Scientist: A phenylalanine stands out at this site, lying on a target strand where both a methionine and a tryptophan of the binder meet it. The target is Lrp from Pseudomonadota, and its partner is a 63-residue minibinder.

The target sequence is: MTHIKPLDRTDIRILEHLQREGRCSIVELAEAISLSPSPCLARTRRLEQSGIISGYAARVTLNKLGNNLVVFSEITLNSHYPSDFIKFESGACKYREIVECYNISGGYDYLLKIIAPNLHRFQDLMDRLLDDEIGIAKFASRVVLRQPWQWREEPLSEIATGQASWS

The starting binder is: SADLAFEMEDGVWYLEVDPDAPDALEAAQIWLELLEESARDGWNTPRTRRLIAQVREIIRELQ

This is the structural model for those sequences.
Amino acid sequence: MTHIKPLDRTDIRILEHLQREGRCSIVELAEAISLSPSPCLARTRRLEQSGIISGYAARVTLNKLGNNLVVFSEITLNSHYPSDFIKFESGACKYREIVECYNISGGYDYLLKIIAPNLHRFQDLMDRLLDDEIGIAKFASRVVLRQPWQWREEPLSEIATGQASWS
Amino acid sequence: SADLAFEMEDGVWYLEVDPDAPDALEAAQIWLELLEESARDGWNTPRTRRLIAQVREIIRELQ
């Protein structure tokens, strides 16, 4: 079986910097991590081509655009055959208000993160999901009251410390 | 921590609260504001009216 190749510390430093400043030039990146531009470019391209860097995107502060409601919804399905999970996931994927979807362990099946401009639009979304008959038995939704941190860098070095080899 | 959840089961929408949760009152007040806004904006449905009454009772009990 193919194994994931280990990243070295320089690769991790490139990733960490790009998480903070995704639009920096190769020259700026190389300076930030104390590397020459040529090897910096080569490493960055390899990270992009391998899919370790999956893309670049702007972070948007929603409150500066307008009123919004962030809701986490716990979903329980009627039944739990593999096809039931596929049916739900395919149906839920159609709605742009559902920005994150996790199949989780515990007392319910999915946790959804939903962003809507107001409660009516959130209710309308949930009514449409129920009308689609994608296997929802029940849901429980909680409004985000406050978000103490907006965004933090993921702990790349902790994740990457493992060896690439595994059987 | 558990607080107040907006739930649906068997086609019935309701609010469920853990009165011992430290954020229960704040959550209930926010849900009331959201429901009242929906009603003022033209969606004063029987469901919305019932939920408003329910959350007002929850708030009274938590105070």

How do they fit together?

Colleague: That residue is the target's Phe139. The binder's first strand pairs with it and with Ser141 through backbone hydrogen bonds, while other binder residues cover a neighbouring target helix. All structures and binding effects here are computed, not measured. Each mutant is built on the best design so far, the reference, and compared with it.

Scientist: What happens with binder glutamate 9 to aspartate? It rests against the target's Lys138.

Colleague: Computed binding stays about level. Asp9 still touches Lys138, so the shorter acid seems to serve equally well.

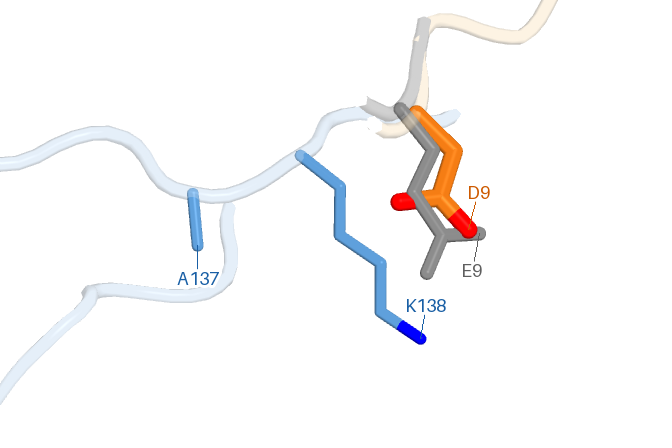
Glutamate 9 to aspartate is shown by Ala137 and Lys138, with the old side chain gray, the new one orange and target residues blue. Throughout, dashed lines are the polar contacts of just the one model drawn; the discussion ignores those that don't recur across predictions.

Scientist: And glutamate 7 to tryptophan, where the same strand touches the target's Ala140?

Colleague: The modelled interaction is essentially unchanged. Trp7 also lies against Ala140, and its large ring finds no additional partner.

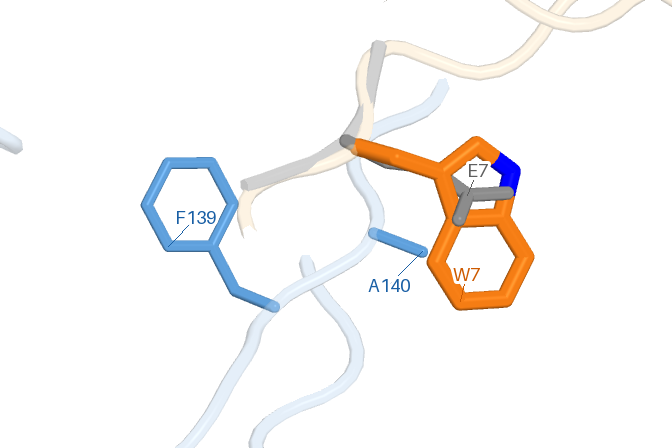
Glutamate 7 to tryptophan appears beside target Phe139 and Ala140.

Scientist: The binder's loop residue Trp43 leans on the target's His120 and hydrogen-bonds to it. What about tryptophan 43 to tyrosine?

Colleague: It is predicted to bind about as well. Tyr43 keeps the packing without the hydrogen bond, which suggests that bond contributes little.

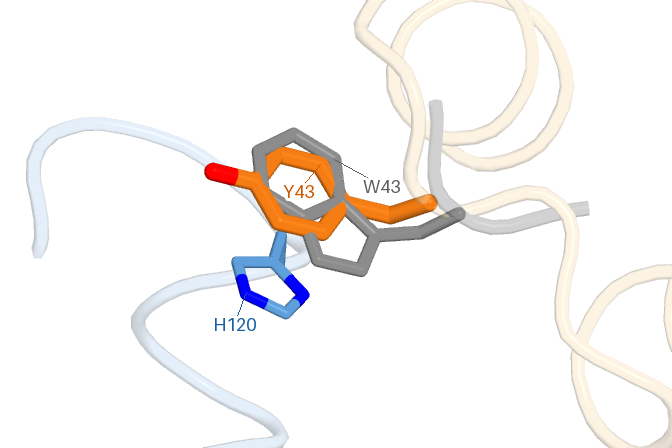
Tryptophan 43 to tyrosine is drawn with target His120.

Scientist: On the binder's second helix, Arg47 makes a hydrogen bond to the target's Gln123 and a salt bridge with Asp127. What does arginine 47 to glutamine do?

Colleague: Computed binding goes down. The mutant has no reliable placement on the target, but glutamine is shorter and neutral, so losing the salt bridge is a likely cause.

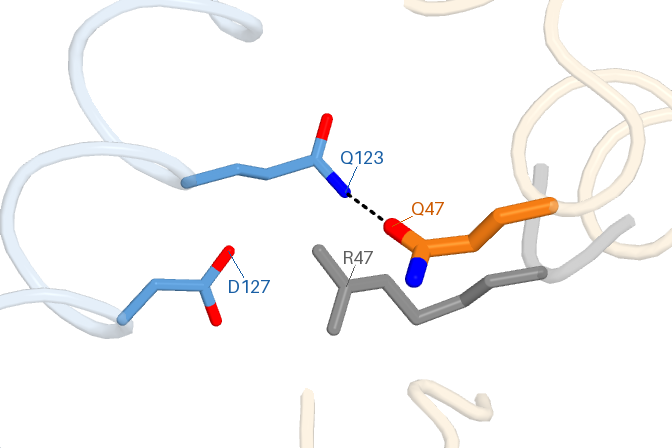
Arginine 47 to glutamine is shown with target Gln123 and Asp127.

Scientist: Suppose we combine glutamate 7 to arginine, glutamate 9 to tyrosine, leucine 34 to phenylalanine and tryptophan 43 to glutamine. On the target, the glutamates touch Ala140 and Lys138, the leucine meets Leu69 and Leu119, and the tryptophan meets His120.

Colleague: The modelled interaction gets weaker. Those partners remain, and binder Trp31 gains contact with target Arg142. However, Gln43 lacks the hydrogen bond, and Arg7 brings a positive charge close to Arg142. Repulsion may contribute, though no single edit can be blamed.

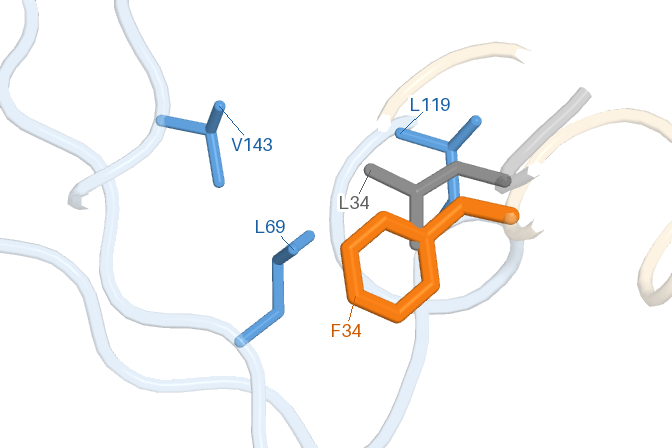
Leucine 34 to phenylalanine appears among target Leu69, Leu119 and Val143.

Scientist: How does arginine 47 to histidine fare, at the link to the target's Gln123 and Asp127?

Colleague: This mutant is expected to be a weaker binder. Its contacts are uncertain, but histidine, short and mostly uncharged, probably cannot replace arginine's reach toward the aspartate.

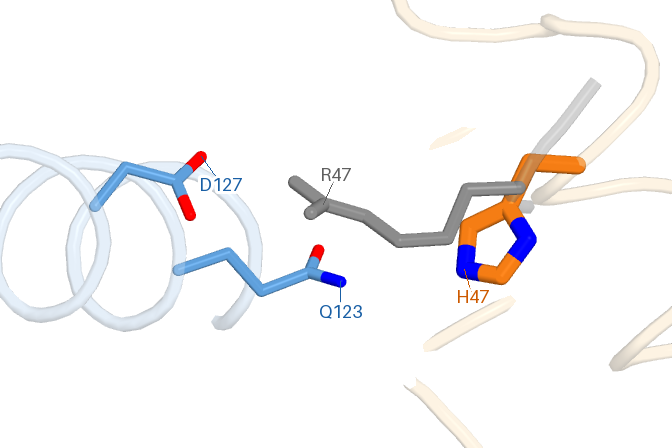
Arginine 47 to histidine is drawn with target Gln123 and Asp127.

Scientist: Take leucine 4 to histidine, tryptophan 13 to lysine, leucine 35 to tryptophan and tryptophan 43 to histidine together. What do they replace?

Colleague: Binder Leu4 only grazes the target's Ser141 and Arg142, whereas Trp13, on the second strand, spans Gln123, Met126, Asp127 and Phe139. Leu35 touches target Leu119, and Trp43 meets His120. Computed binding goes down sharply, and no dependable arrangement emerges. Trading Trp13's broad ring for a charged chain is a plausible cause, but the other edits may share responsibility.

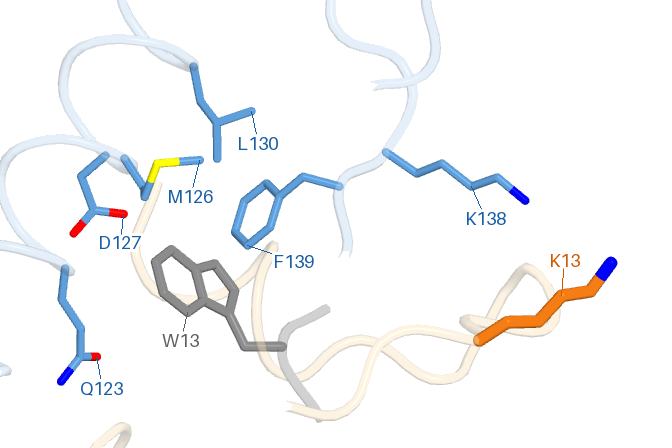
Tryptophan 13 to lysine, overlaid on the reference pose, is shown with target Gln123, Met126, Asp127, Leu130, Lys138 and Phe139.

Scientist: What about just leucine 35 to isoleucine, where the binder's first helix touches target Leu119?

Colleague: It is predicted to bind worse. There is no trustworthy geometry to explain why. Both residues are hydrophobic and equal in size, so the position of the branch may matter.

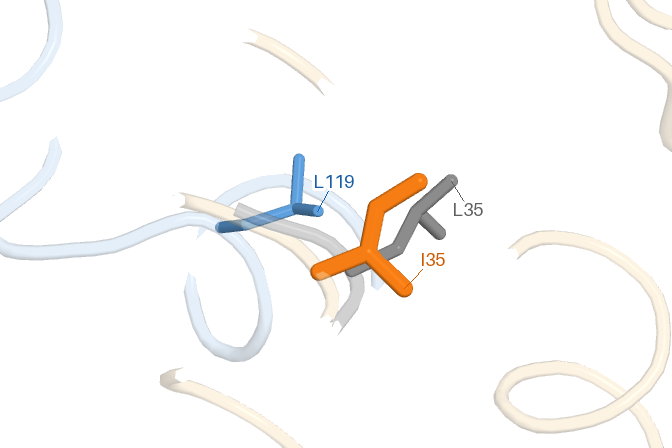
Leucine 35 to isoleucine appears beside target Leu119.

Scientist: Consider aspartate 3 to tryptophan, phenylalanine 6 to leucine, tryptophan 13 to threonine and leucine 34 to valine.

Colleague: Binder Asp3 forms a salt bridge with target Arg142, and Phe6 lies against Phe122 and Gln123 while its backbone pairs with Ser141. Trp13 covers the target's Phe139 patch, and Leu34 meets Leu69 and Leu119. The modelled interaction gets much weaker, leaving the binder's placement unresolved. Lost charge pairing and reduced hydrophobic coverage could both contribute.

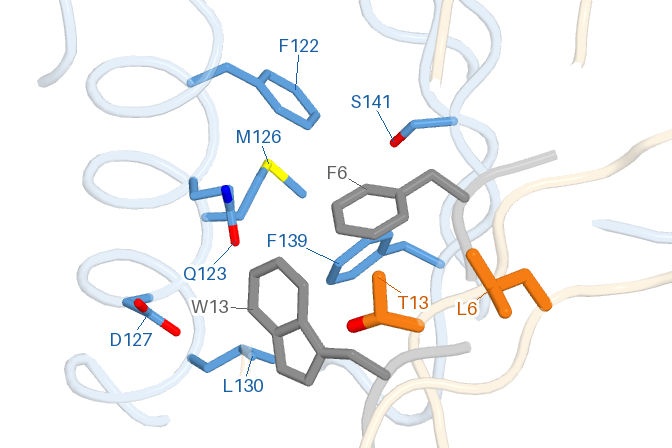
Tryptophan 13 to threonine and phenylalanine 6 to leucine, overlaid on the reference pose, appear with target residues including Phe122, Gln123, Met126 and Phe139.

Scientist: And isoleucine 30 to methionine? That first-helix residue touches Leu145 in a target loop.

Colleague: Computed binding holds roughly steady. Met30 keeps the Leu145 contact, apparently gaining nothing from its extra length.

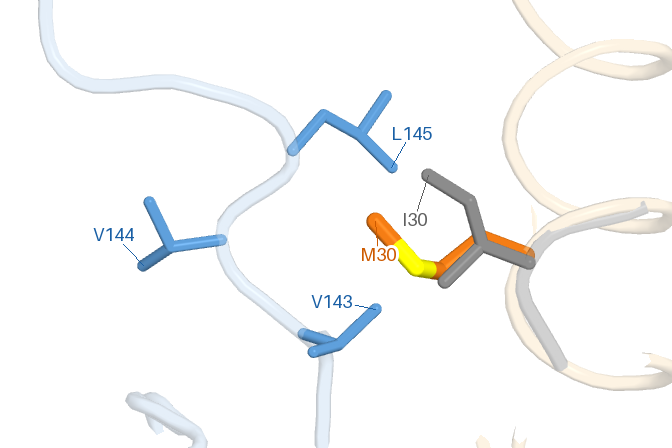
Isoleucine 30 to methionine is drawn with target Val143, Val144 and Leu145.

Scientist: What follows from alanine 5 to aspartate, methionine 8 to glutamate, glutamate 9 to lysine and tryptophan 13 to alanine?

Colleague: Binder Ala5 touches target Arg142, and Glu9 touches Lys138. Met8 nestles against Leu130, Lys138 and Phe139, pairing with the backbone of Phe139, which Trp13 also covers. The mutant is predicted to bind far worse. Its pose is uncertain, but adding charge and removing a ring at this largely hydrophobic patch is probably costly. The edits' separate effects are unknown.

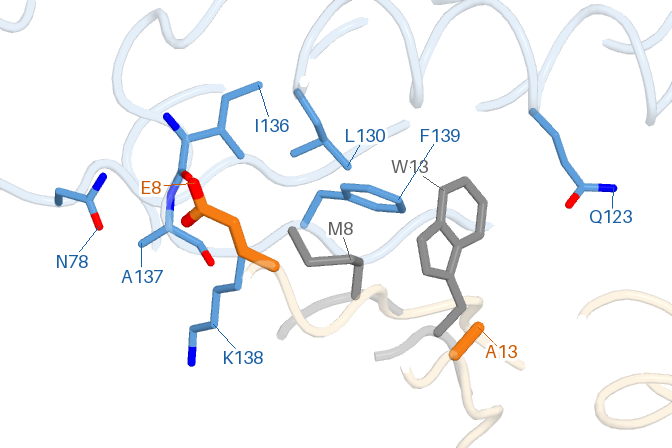
Methionine 8 to glutamate and tryptophan 13 to alanine, overlaid on the reference pose, appear with target residues including Leu130, Lys138 and Phe139.

Scientist: How about glutamate 7 to valine, at the contact with target Ala140?

Colleague: Computed binding goes up, and this mutant becomes the reference. Val7 touches Lys138 as well as Ala140. Its compact, branched shape suits a strand, which may matter more than hydrophobicity alone, since tryptophan makes little difference here.

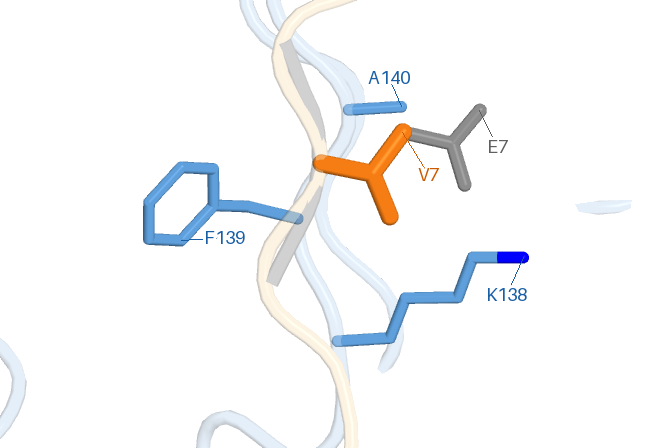
Glutamate 7 to valine is shown with target Lys138, Phe139 and Ala140.

Scientist: With Val7 in place, what does phenylalanine 6 to leucine do by itself? The phenylalanine contacts the target's Phe122, Gln123 and Ser141.

Colleague: The modelled interaction gets stronger, so Leu6 joins the reference. It keeps the backbone bond to Ser141 but loses the ring's packing, while binder Ser38 gains a hydrogen bond to the backbone of target His120. A smaller side chain may let the binder settle differently, though the contacts do not fully explain the gain.

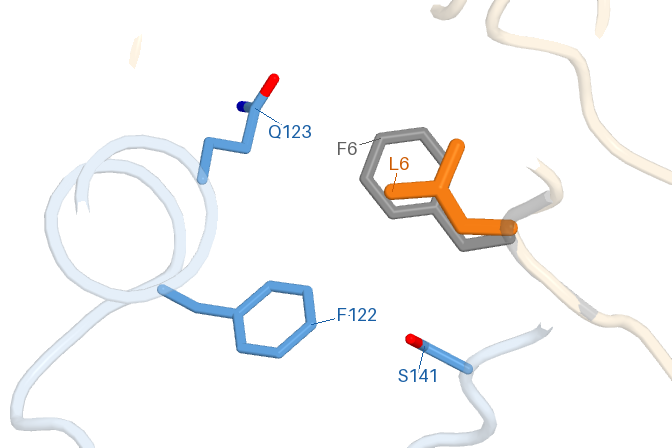
Phenylalanine 6 to leucine appears with target Phe122, Gln123 and Ser141.

Scientist: What of alanine 2 to glycine, leucine 4 to valine, isoleucine 30 to valine and valine 55 to alanine?

Colleague: Binder Ala2 and Leu4 only brush the target strand, Ile30 touches Leu145, and Val55 has no lasting target contact. The mutant is expected to be a stronger binder, and all four edits enter the reference. Val30 meets target Val143 as well as Leu145, and binder Trp31 picks up Arg142, although Ser38's hydrogen bond disappears. The other edited positions remain peripheral. Closer seating of the first helix is possible, but no edit earns the credit alone.

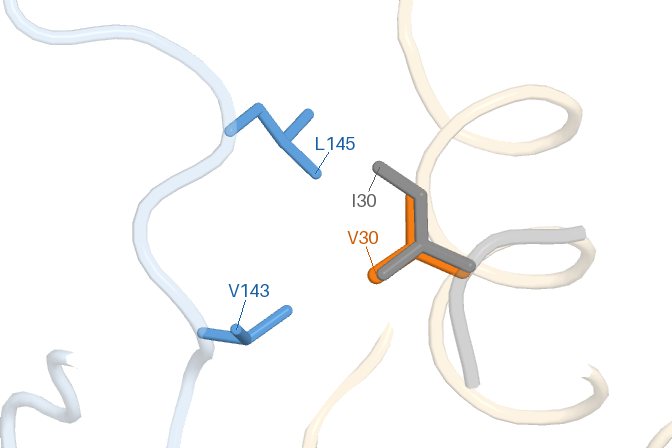
Isoleucine 30 to valine is drawn with target Val143 and Leu145.

Scientist: Now take glutamate 9 to isoleucine, aspartate 10 to alanine, glutamate 26 to lysine and arginine 47 to proline.

Colleague: Binder Glu9 touches target Lys138, Asp10 skims Ala137, Glu26 rests on Leu145, and Arg47 engages Gln123 and Asp127. Computed binding goes down. The first three positions keep their partners, and binder Glu16 gains a salt bridge with Lys138. But Pro47 makes no steady contact, Trp13 loses Asp127, and binder Ala27 loses Leu145. Removing arginine probably contributes, and proline may also disturb the helix.

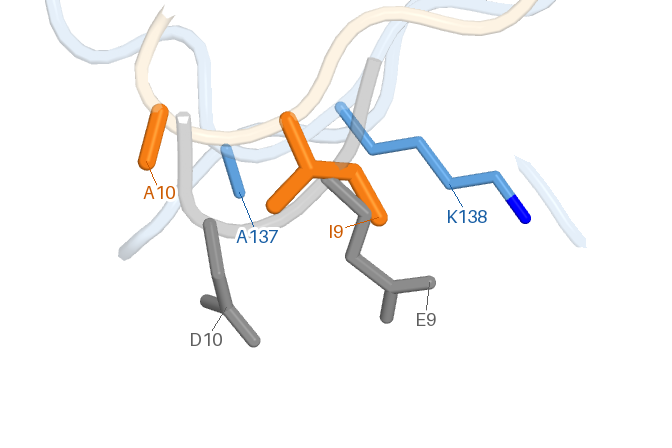
Glutamate 9 to isoleucine and aspartate 10 to alanine appear beside target Ala137 and Lys138.

Scientist: And arginine 47 to tyrosine, again where the binder meets target Gln123 and Asp127?

Colleague: It is predicted to bind far worse. Tyr47 has no persistent target partner, and binder Trp13 again loses Asp127. A neutral ring apparently cannot substitute for the long, positive side chain.

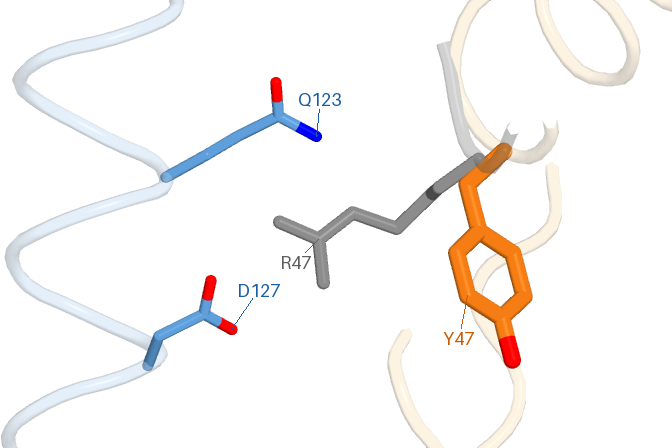
Arginine 47 to tyrosine is shown with target Gln123 and Asp127.

Scientist: Which design comes out best overall?

Colleague: The reference carrying Gly2, Val4, Leu6, Val7, Val30 and Ala55. It is predicted to bind far better than the start, with a confidently modelled interface.

Its sequence is: SGDVALVMEDGVWYLEVDPDAPDALEAAQVWLELLEESARDGWNTPRTRRLIAQAREIIRELQ

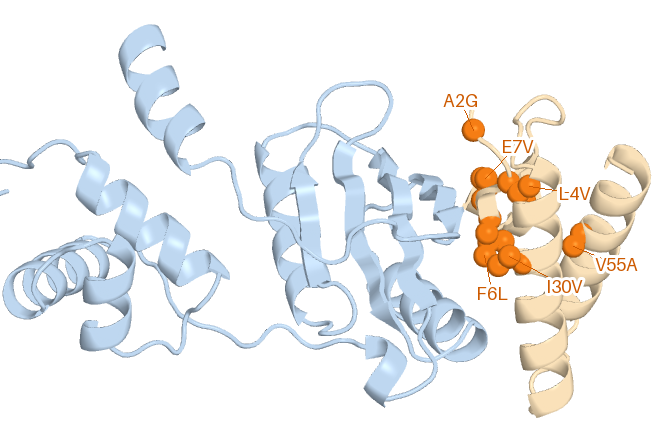
The final complex shows the target in pale blue and the binder in pale orange, with side chains that differ from the start as orange spheres.

Scientist: So what does this target want from a binder?

Colleague: The predictions favor a strand whose positions 6 and 8 pair with the backbones of target Ser141 and Phe139, with leucine at 6 and valine at 7. They also favor binder Arg47 reaching Gln123 and Asp127, since every mutant replacing it lowers computed binding.

Binder Met8 and Trp13 supply hydrophobic cover around Phe139, Leu34 and Leu35 meet target Leu119, and Val30 fits against Val143 and Leu145. Among these, only the preference for Leu35 rests on an isolated edit. Position 9 tolerates aspartate, and position 43 tolerates tyrosine.

The predictions argue against removing Arg47 or putting isoleucine at 35. Less certainly, they disfavor small or charged residues at 13, an acid at 8, and positive charge near the target's Arg142.